Side-chain swaps in a minibinder against Saprospiraceae TsaE

The chemical problem at this site was that leucines, alanines, polar side chains and both kinds of charge shared one patch of helices and loops. A binder had to cover the greasy parts without leaving polar groups buried and unpaired. The target was TsaE, a tRNA threonylcarbamoyladenosine biosynthesis protein from Saprospiraceae. All structures and binding changes here were computed, and none was measured in the lab.

Target sequence: MSNLTSDQFSFIVRDVTRLSQSVNSHLDRLLSNHVILLEAPMGAGKTTFVSALAALLGSLITPSSPTFSICNEYPLASPVSGYTQIVHMDLYRFKSIEEVLTSGIEDYLYDPQSLVVIEWPELITSLVVEPYTYITIEVMDDLQRKFVYSID

Starting 91-residue minibinder: MKQLDELLELLKENPDVSKELYNSAVKGIKEAIEKFGESLEEGFEAYVQFKAEFLKRMYEAGFSEEYADEVRRSMNNLLNELIDYFEEQAQ

A model of the two together, with the target as the first chain:
């Protein structure tokens, strides 16, 4: 029931390599909730999206894929909307929710000063309490992507 | 460039922005534009680094979060304009 009342937005990115321009147009909405769940196929541009977000927010560190590190922190040069850092997670390699809880990474879900972006979020969905932002990326061709997001 | 004019006016109109801080913004933008002329990737990286450093200086100098947010948004808009401009020049 709650998902039926979510605001839903979309945009098409002509060239995923210029994603920052499109993200800039949507930035205020994308900062609405401190948790962003990012569901998309491999190679769709998930880490590129986080890189665009970090660039626009003034991150001190250039993002890289957290597939092997699980979780990366990107401090912001100055607070933006109360956020002091981006926390970038990739849950692809986790096999169970118990493994997630053992890692302790769920603690970031309760830190309103962290903008938490989670790639491959299926295992952690039960731990995330509304409100959150849910993003899907649809691959349209080699370069074009359609981003669809909702803000609960 | 519309977004460059808007950023410089935003900085110039605030009496708390010192001449030294204003001149550092002009210098950083000029340096990033030179890098954009070499490649979009180098220009993007240089601008993003300059932006983070400049915003950090504003925060340390005690500017309000509201004003710093205005500057950040204006700098993001300028970044987009620079990408468009230099991509068109490469055609």
């Amino acid at each position: 029931m709650s998902n039926l009342t979510s605001d839903q937005f979309s945009f098409i990115v002509r060239d995923v390599t210029r994603l920052s321009q499109s993200v800039n147009s949507h930035l205020d909405r994308l900062l609405s909730n401190h948790v962003i769940l990012l569901e998309a196929p491999m190679g769709a541009g998930k880490t590129t999206f986080v890189s665009a977000l970090a660039a626009l927010l003034g991150s001190l560190i250039t993002p890289s894929s957290p597939t092997f590190s699980i979780c990366n922190e990107y401090p912001l040069a100055s607070p933006v909307s109360g956020y002091t850092q981006i926390v970038h997670m990739d849950l692809y390699r986790f096999k169970s929710i118990e493994e997630v809880l053992t890692s302790g990474i769920e603690d970031y879900l309760y830190d309103p000063q962290s903008l938490v972006v989670i790639e491959w979020p299926e295992l952690i969905t039960s731990l995330v309490v509304e409100p959150y932002t849910y993003i899907t990326i649809e691959v349209m061709d080699d370069l074009q992507r359609k981003f669809v997001y909702s803000i609960d | 460039m519309k977004q460059l004019d808007e950023l410089l006016e935003l900085l110039k109109e605030n009496p708390d922005v010192s001449k030294e801080l204003y001149n550092s913004a002009v210098k950083g933008i000029k340096e990033a534009i030179e890098k954009f002329g070499e490649s979009l990737e180098e220009g993007f990286e240089a601008y993003v680094q300059f932006k983070a450093e400049f915003l950090k200086r504003m925060y340390e100098a005690g500017f309000s979060e509201e004003y710093a947010d205005e500057v950040r948004r204006s700098m993001n808009n300028l970044l987009n304009e620079l990408i468009d401009y230099f991509e068109e020049q490469a055609q």

The binder met the target with its third and fourth helices. A script chose the swaps, all in the binder, and each variant was built on and compared with the running best, initially the starting design.

It was asparagine 80 to arginine that came first, and predicted binding worsened sharply. Asn80, in helix 4, had lain against the target's Gln21 and Asn24, with a backbone hydrogen bond to Gln21. The variant could not be placed reliably on the target. A long, positive side chain was probably a poor fit for this close polar contact.

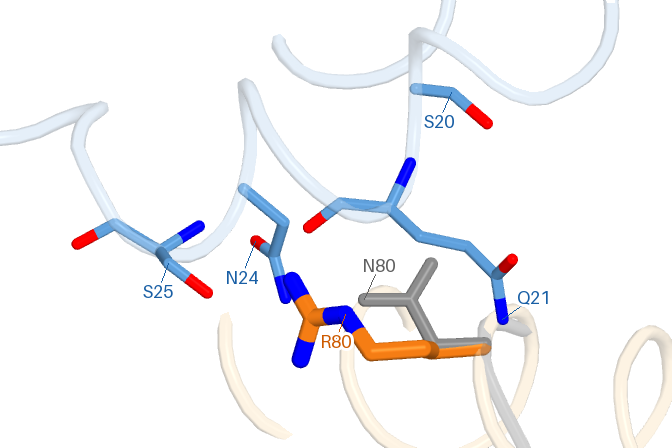
Asparagine 80 to arginine, overlaid on the earlier pose near Ser20, Gln21 and Asn24, with the old side chain gray, the new one orange and target residues blue. Each close-up shows one of several predicted models, with close polar atoms joined by dashes; some don't hold up in repeat predictions, and the text doesn't count them.

Introducing lysine 56 to alanine left predicted binding essentially intact. Both side chains at this helix 3 position only grazed the target's Ala77, so the lysine apparently contributed little at this stage. It stayed in the design.

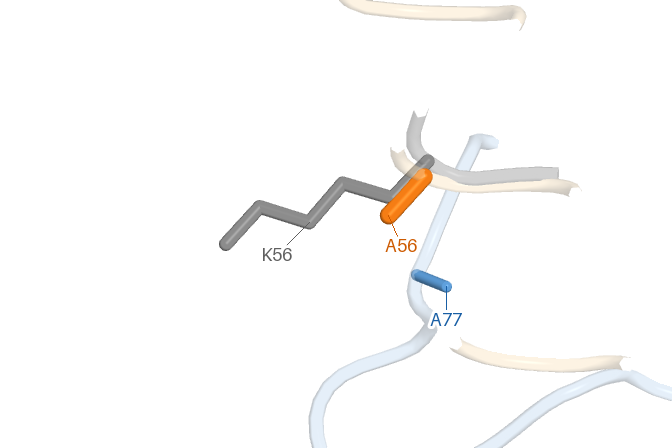
Lysine 56 to alanine beside the target's Ala77.

Under arginine 73 to isoleucine, predicted affinity moved downward. Arg73, in helix 4, had formed a salt bridge with the target's Asp28. The new binding mode was uncertain, but isoleucine has no charge to offer a carboxylate, which plausibly explained the loss.

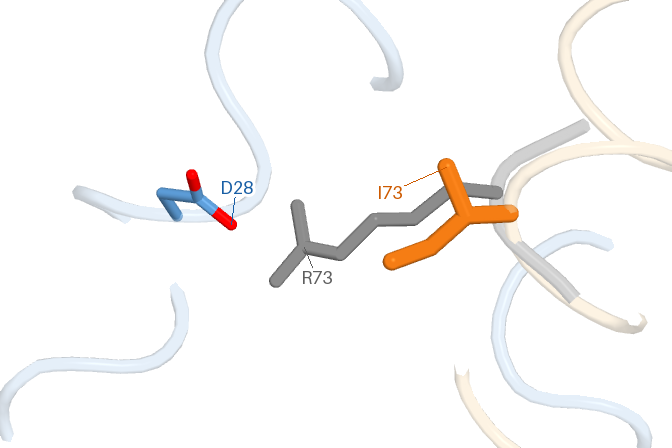
Arginine 73 to isoleucine beside the target's Asp28.

For alanine 52 to aspartate, the computed verdict was a badly impaired binder. Ala52, in helix 3, had sat just off the target's loop residues Gly58, Ser59, Leu60 and Ala77. No dependable pose emerged, and I suspect there was too little room or water there for a charged group.

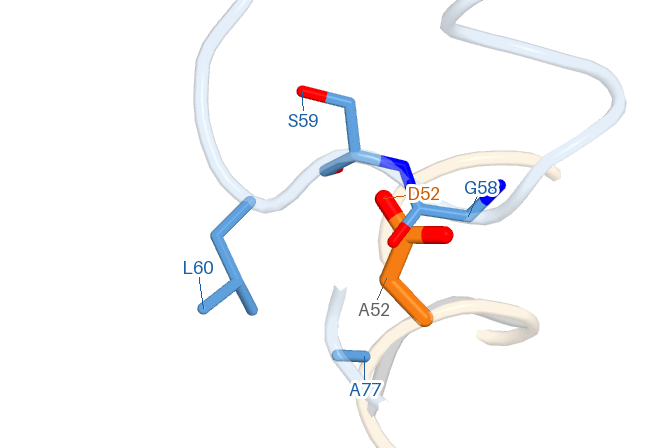
Alanine 52 to aspartate, overlaid on the earlier pose near the target's Gly58, Ser59, Leu60 and Ala77.

With valine 48 to phenylalanine and arginine 72 to lysine in place, the target was predicted to be engaged far worse. Val48 had rested on the target's Ala55, and Arg72 on its Leu57 and Val80. The complex became uncertain. The ring may have crowded Ala55, or lysine may have covered less surface than arginine, but the two effects could not be separated.

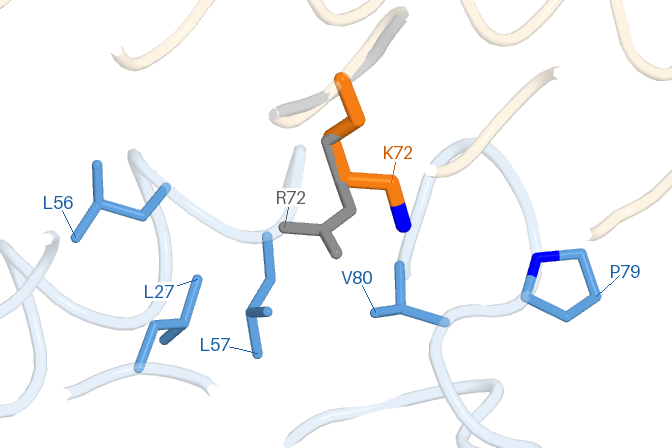
Arginine 72 to lysine, overlaid on the earlier pose near the target's Leu56, Leu57 and Val80.

The swap examined next was tyrosine 59 to glutamate, and modelled binding fell steeply. Tyr59, in helix 3, had lain across the target's Ser78 and Pro79, and the variant found no convincing pose. Aromatic rings stack well on proline, whereas a carboxylate may have been costly to hold against this uncharged loop.

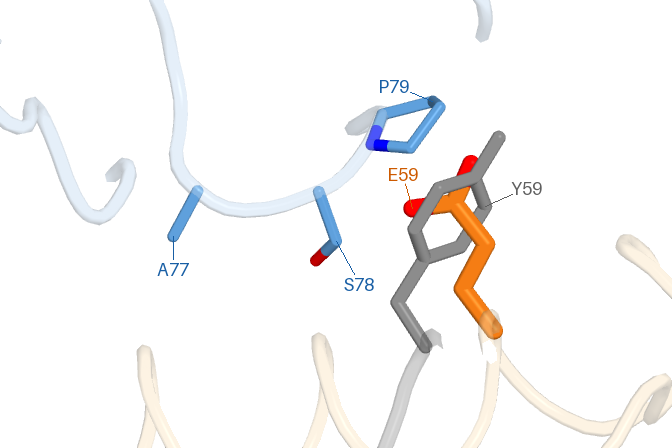
Tyrosine 59 to glutamate beside the target's Ala77, Ser78 and Pro79.

Introducing leucine 55 to tryptophan with glutamate 87 to glutamine greatly lowered predicted binding. Leu55 had only brushed the target's Ser78, while Glu87 had lain against its Arg18 in a salt bridge. With no trustworthy pose, either the added bulk or the lost charge could have been responsible.

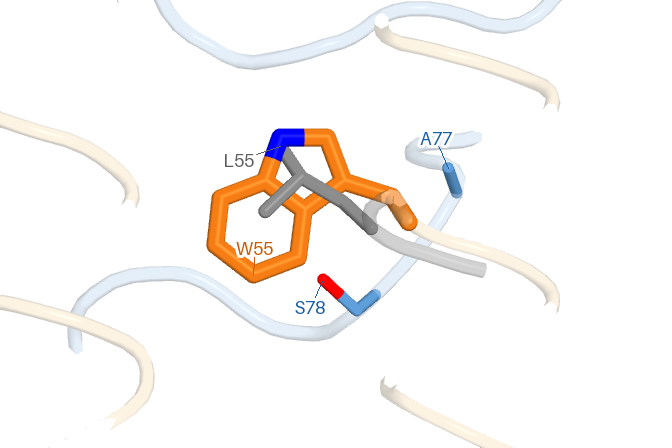
Leucine 55 to tryptophan, overlaid on the earlier pose near the target's Ala77 and Ser78.

Under alanine 68 to isoleucine, predicted affinity moved far upward. Ala68, in helix 4, had made no lasting contact with the target. Ile68 just reached the target's Ser78, and the binder's Lys56 now settled against the target's Ala77. The larger nonpolar side chain may have filled space beside this loop, though such light contacts hardly explained the size of the gain. This variant became the running best.

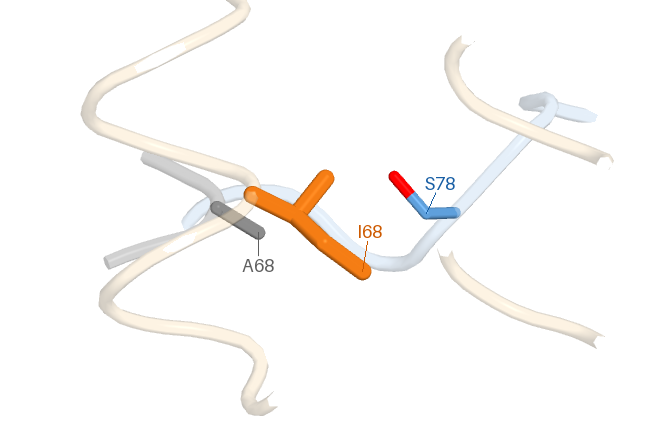
Alanine 68 to isoleucine beside the target's Ser78.

For arginine 73 to serine with asparagine 76 to leucine, the predicted verdict was a much poorer binder. Arg73 had paired with the target's Asp28, and Asn76 had rested on its Leu56 while hydrogen-bonding to that residue's backbone. The pose was unreliable. Neither replacement could reproduce the old polar interaction, so both may have contributed.

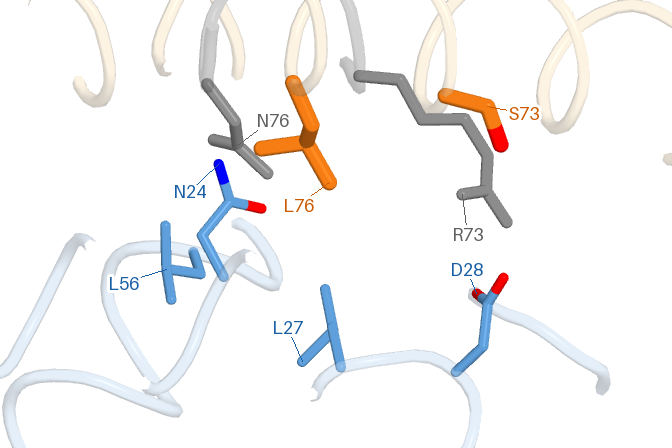
Arginine 73 to serine and asparagine 76 to leucine near the target's Asn24, Asp28 and Leu56.

With tyrosine 59 to threonine and asparagine 80 to histidine, the target was engaged about as well as by the running best, according to the prediction. Thr59 traded the ring's contact with the target's Ser78 and Pro79 for a hydrogen bond to its Ala77 backbone. His80 lost the backbone bond to the target's Gln21, but bonded to Ser20 and lay against Ser20, Gln21 and Asn24. The binder's Arg72 gained a hydrogen bond to the target's Leu56 backbone, while its Ala52, Lys56 and Ile83 lost packing. Gains and losses seemed to cancel, and neither swap was kept.

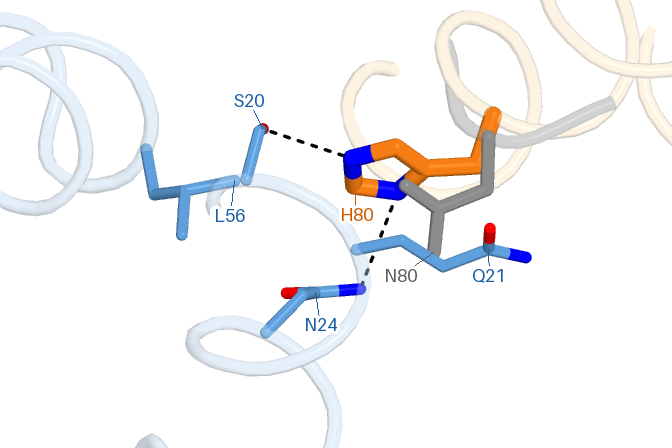
Asparagine 80 to histidine near the target's Ser20, Gln21 and Asn24.

When arginine 73 to tyrosine was tried, predicted binding worsened. Tyr73 found no steady partner in place of the target's Asp28, and a salt bridge between the binder's Asp84 and the target's Arg18 also disappeared. As with isoleucine, a neutral side chain seemed unable to stand in for the charge.

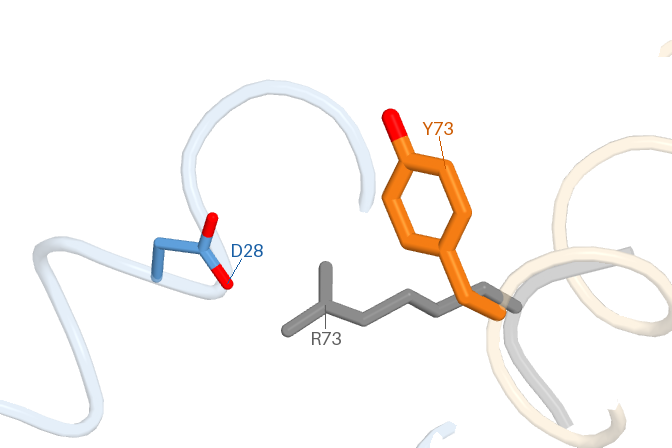
Arginine 73 to tyrosine beside the target's Asp28.

Introducing isoleucine 33 to lysine with lysine 51 to methionine lowered computed binding severely. Position 33, in helix 2, stayed clear of the target. Lys51 had hydrogen-bonded to the backbone of the target's Ala55 and Leu56, which Met51 merely skimmed, and contacts around the target's Gly58, Ala77 and Ser78 were reshuffled. Losing the amine was a plausible cause, but Lys33 could also have disturbed the binder's fold.

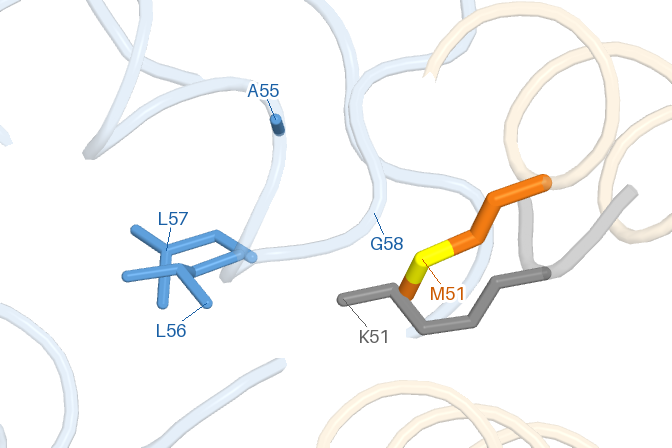
Lysine 51 to methionine near the target's Ala55, Leu56, Leu57 and Gly58.

Under alanine 52 to arginine and glutamate 87 to lysine, expected affinity dropped a long way. Ala52 had by now been resting on the target's Gly58, and Glu87 had paired with its Arg18. The variant had no well-defined pose. Crowding at the loop and repulsion from Arg18 were both reasonable suspects.

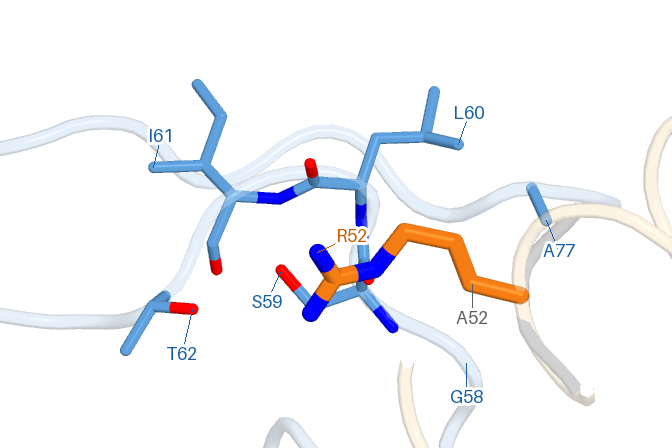
Alanine 52 to arginine, overlaid on the earlier pose near the target's Gly58, Ser59, Leu60 and Ala77.

For serine 39 to glycine with phenylalanine 44 to tyrosine, the computed verdict was an improved binder. Position 39, in a loop, had no stable target contact either way. Phe44 had touched the target's Ser20 and Ala55, whereas Tyr44 kept only Ser20, and the binder's Asp84 lost its salt bridge to the target's Arg18. These contacts did not explain the gain, and neither swap could be credited alone. Both entered the running best.

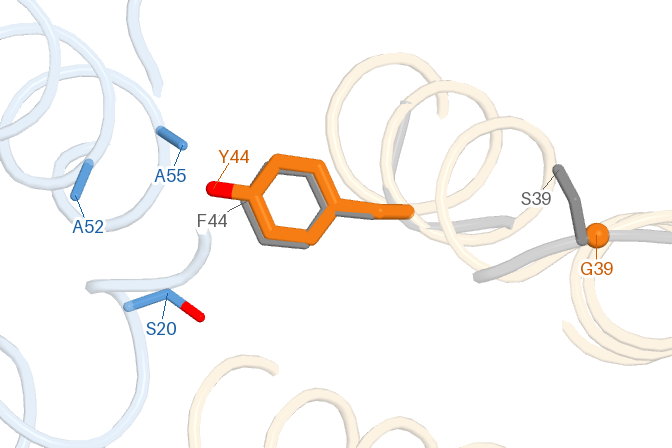
Serine 39 to glycine and phenylalanine 44 to tyrosine, with the target's Ser20, Ala52 and Ala55.

With lysine 51 to tyrosine and arginine 73 to phenylalanine in place, the target was predicted to be held far less well. The old side chains had bonded to the target's Ala55 and Leu56 backbone and to its Asp28, respectively. No credible pose remained. Two positive anchors had probably been lost at once, in unknown shares.

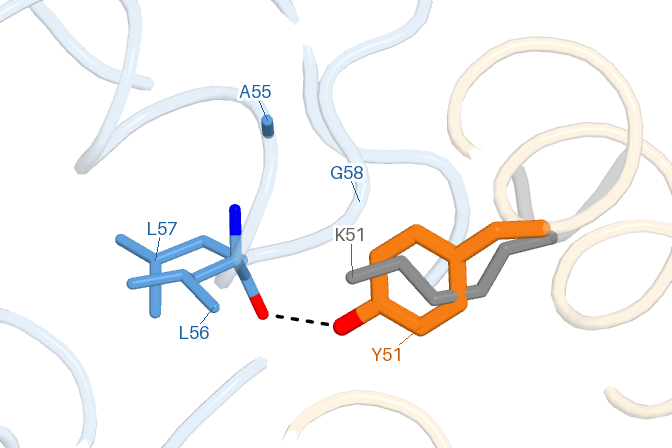
Lysine 51 to tyrosine near the target's Ala55, Leu56, Leu57 and Gly58.

In the case of leucine 40 to tryptophan, predicted binding held. Leu40, in helix 3, had lain on the target's Arg18, and Trp40 lay on its Thr17 instead. The binder's Lys56 picked up the target's Leu60, and its Asp84 regained the bridge to Arg18. The position apparently had room for a large ring without profiting from it, and leucine stayed.

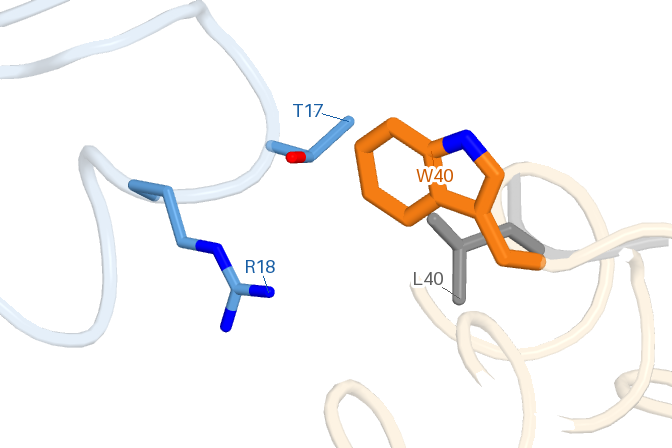
Leucine 40 to tryptophan beside the target's Thr17 and Arg18.

Introducing aspartate 69 to phenylalanine cut predicted binding heavily. Asp69, in helix 4, had only grazed the target's Val80, and Phe69 grazed its Asp28 instead. Although the binder's Asn80 gained a hydrogen bond to the target's Ser20, the salt bridge from Arg73 to Asp28 was lost. The ring probably disrupted that pair from one helical turn away.

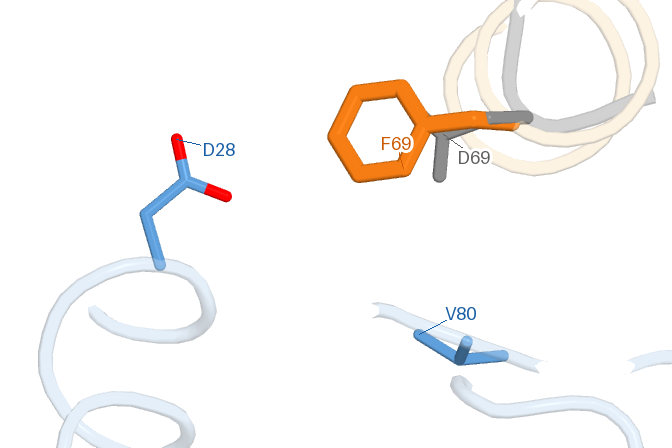
Aspartate 69 to phenylalanine near the target's Asp28 and Val80.

Under asparagine 80 to aspartate, predicted affinity moved upward. Asp80 kept the backbone hydrogen bond and packing with the target's Gln21, and added packing and a hydrogen bond with its Asn24. A carboxylate of nearly the same shape as asparagine was probably a better acceptor for the Asn24 amide. The swap was kept.

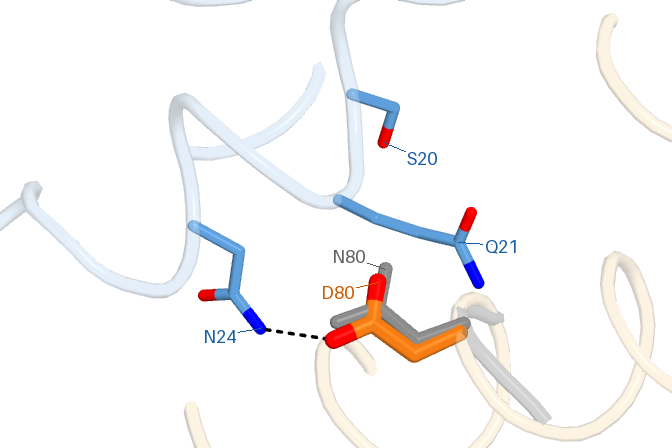
Asparagine 80 to aspartate near the target's Ser20, Gln21 and Asn24.

That variant was the best overall, carrying Gly39, Tyr44, Ile68 and Asp80. Its interface was modelled with confidence, and its predicted binding was far better than that of the starting design.

Final sequence: MKQLDELLELLKENPDVSKELYNSAVKGIKEAIEKFGEGLEEGYEAYVQFKAEFLKRMYEAGFSEEYIDEVRRSMNNLLDELIDYFEEQAQ

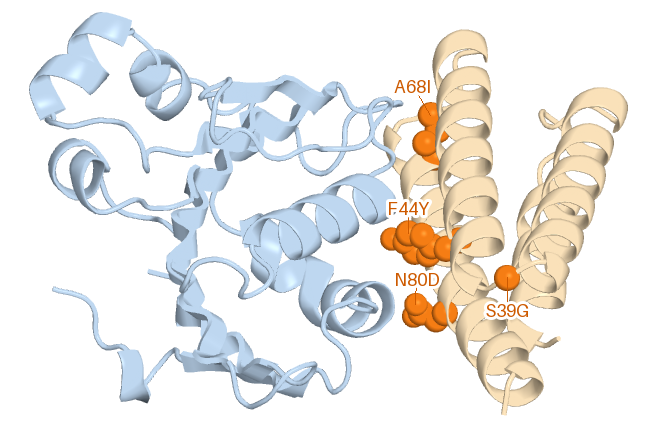
The final complex, with the target pale blue, the binder pale orange and side chains that differ from the start as orange spheres.

Taken together, the predictions favored polar anchors matched to the target's helices. The best supported was the binder's Arg73 opposite the target's Asp28. At binder position 80, facing the target's Gln21 and Asn24, aspartate was preferred and arginine disfavored, while histidine was tolerated alongside a second swap. The binder's Lys51 and Asn76, bonded to the target backbone around Leu56, and its Glu87, opposite the target's Arg18, also looked worth keeping, though they were only changed in paired swaps.

Against the target's loops, the predictions favored a small Ala52 by Gly58, a larger nonpolar Ile68 by Ser78, and an uncharged residue 59, such as tyrosine, by Ala77 to Pro79. The binder's Val48 and Arg72 covered nonpolar target surface, and Tyr44 with Gly39 helped as a pair. The things to avoid were charged side chains at binder position 52, glutamate at 59, a bulky ring at 69, and any swap that broke the salt bridge to the target's Asp28.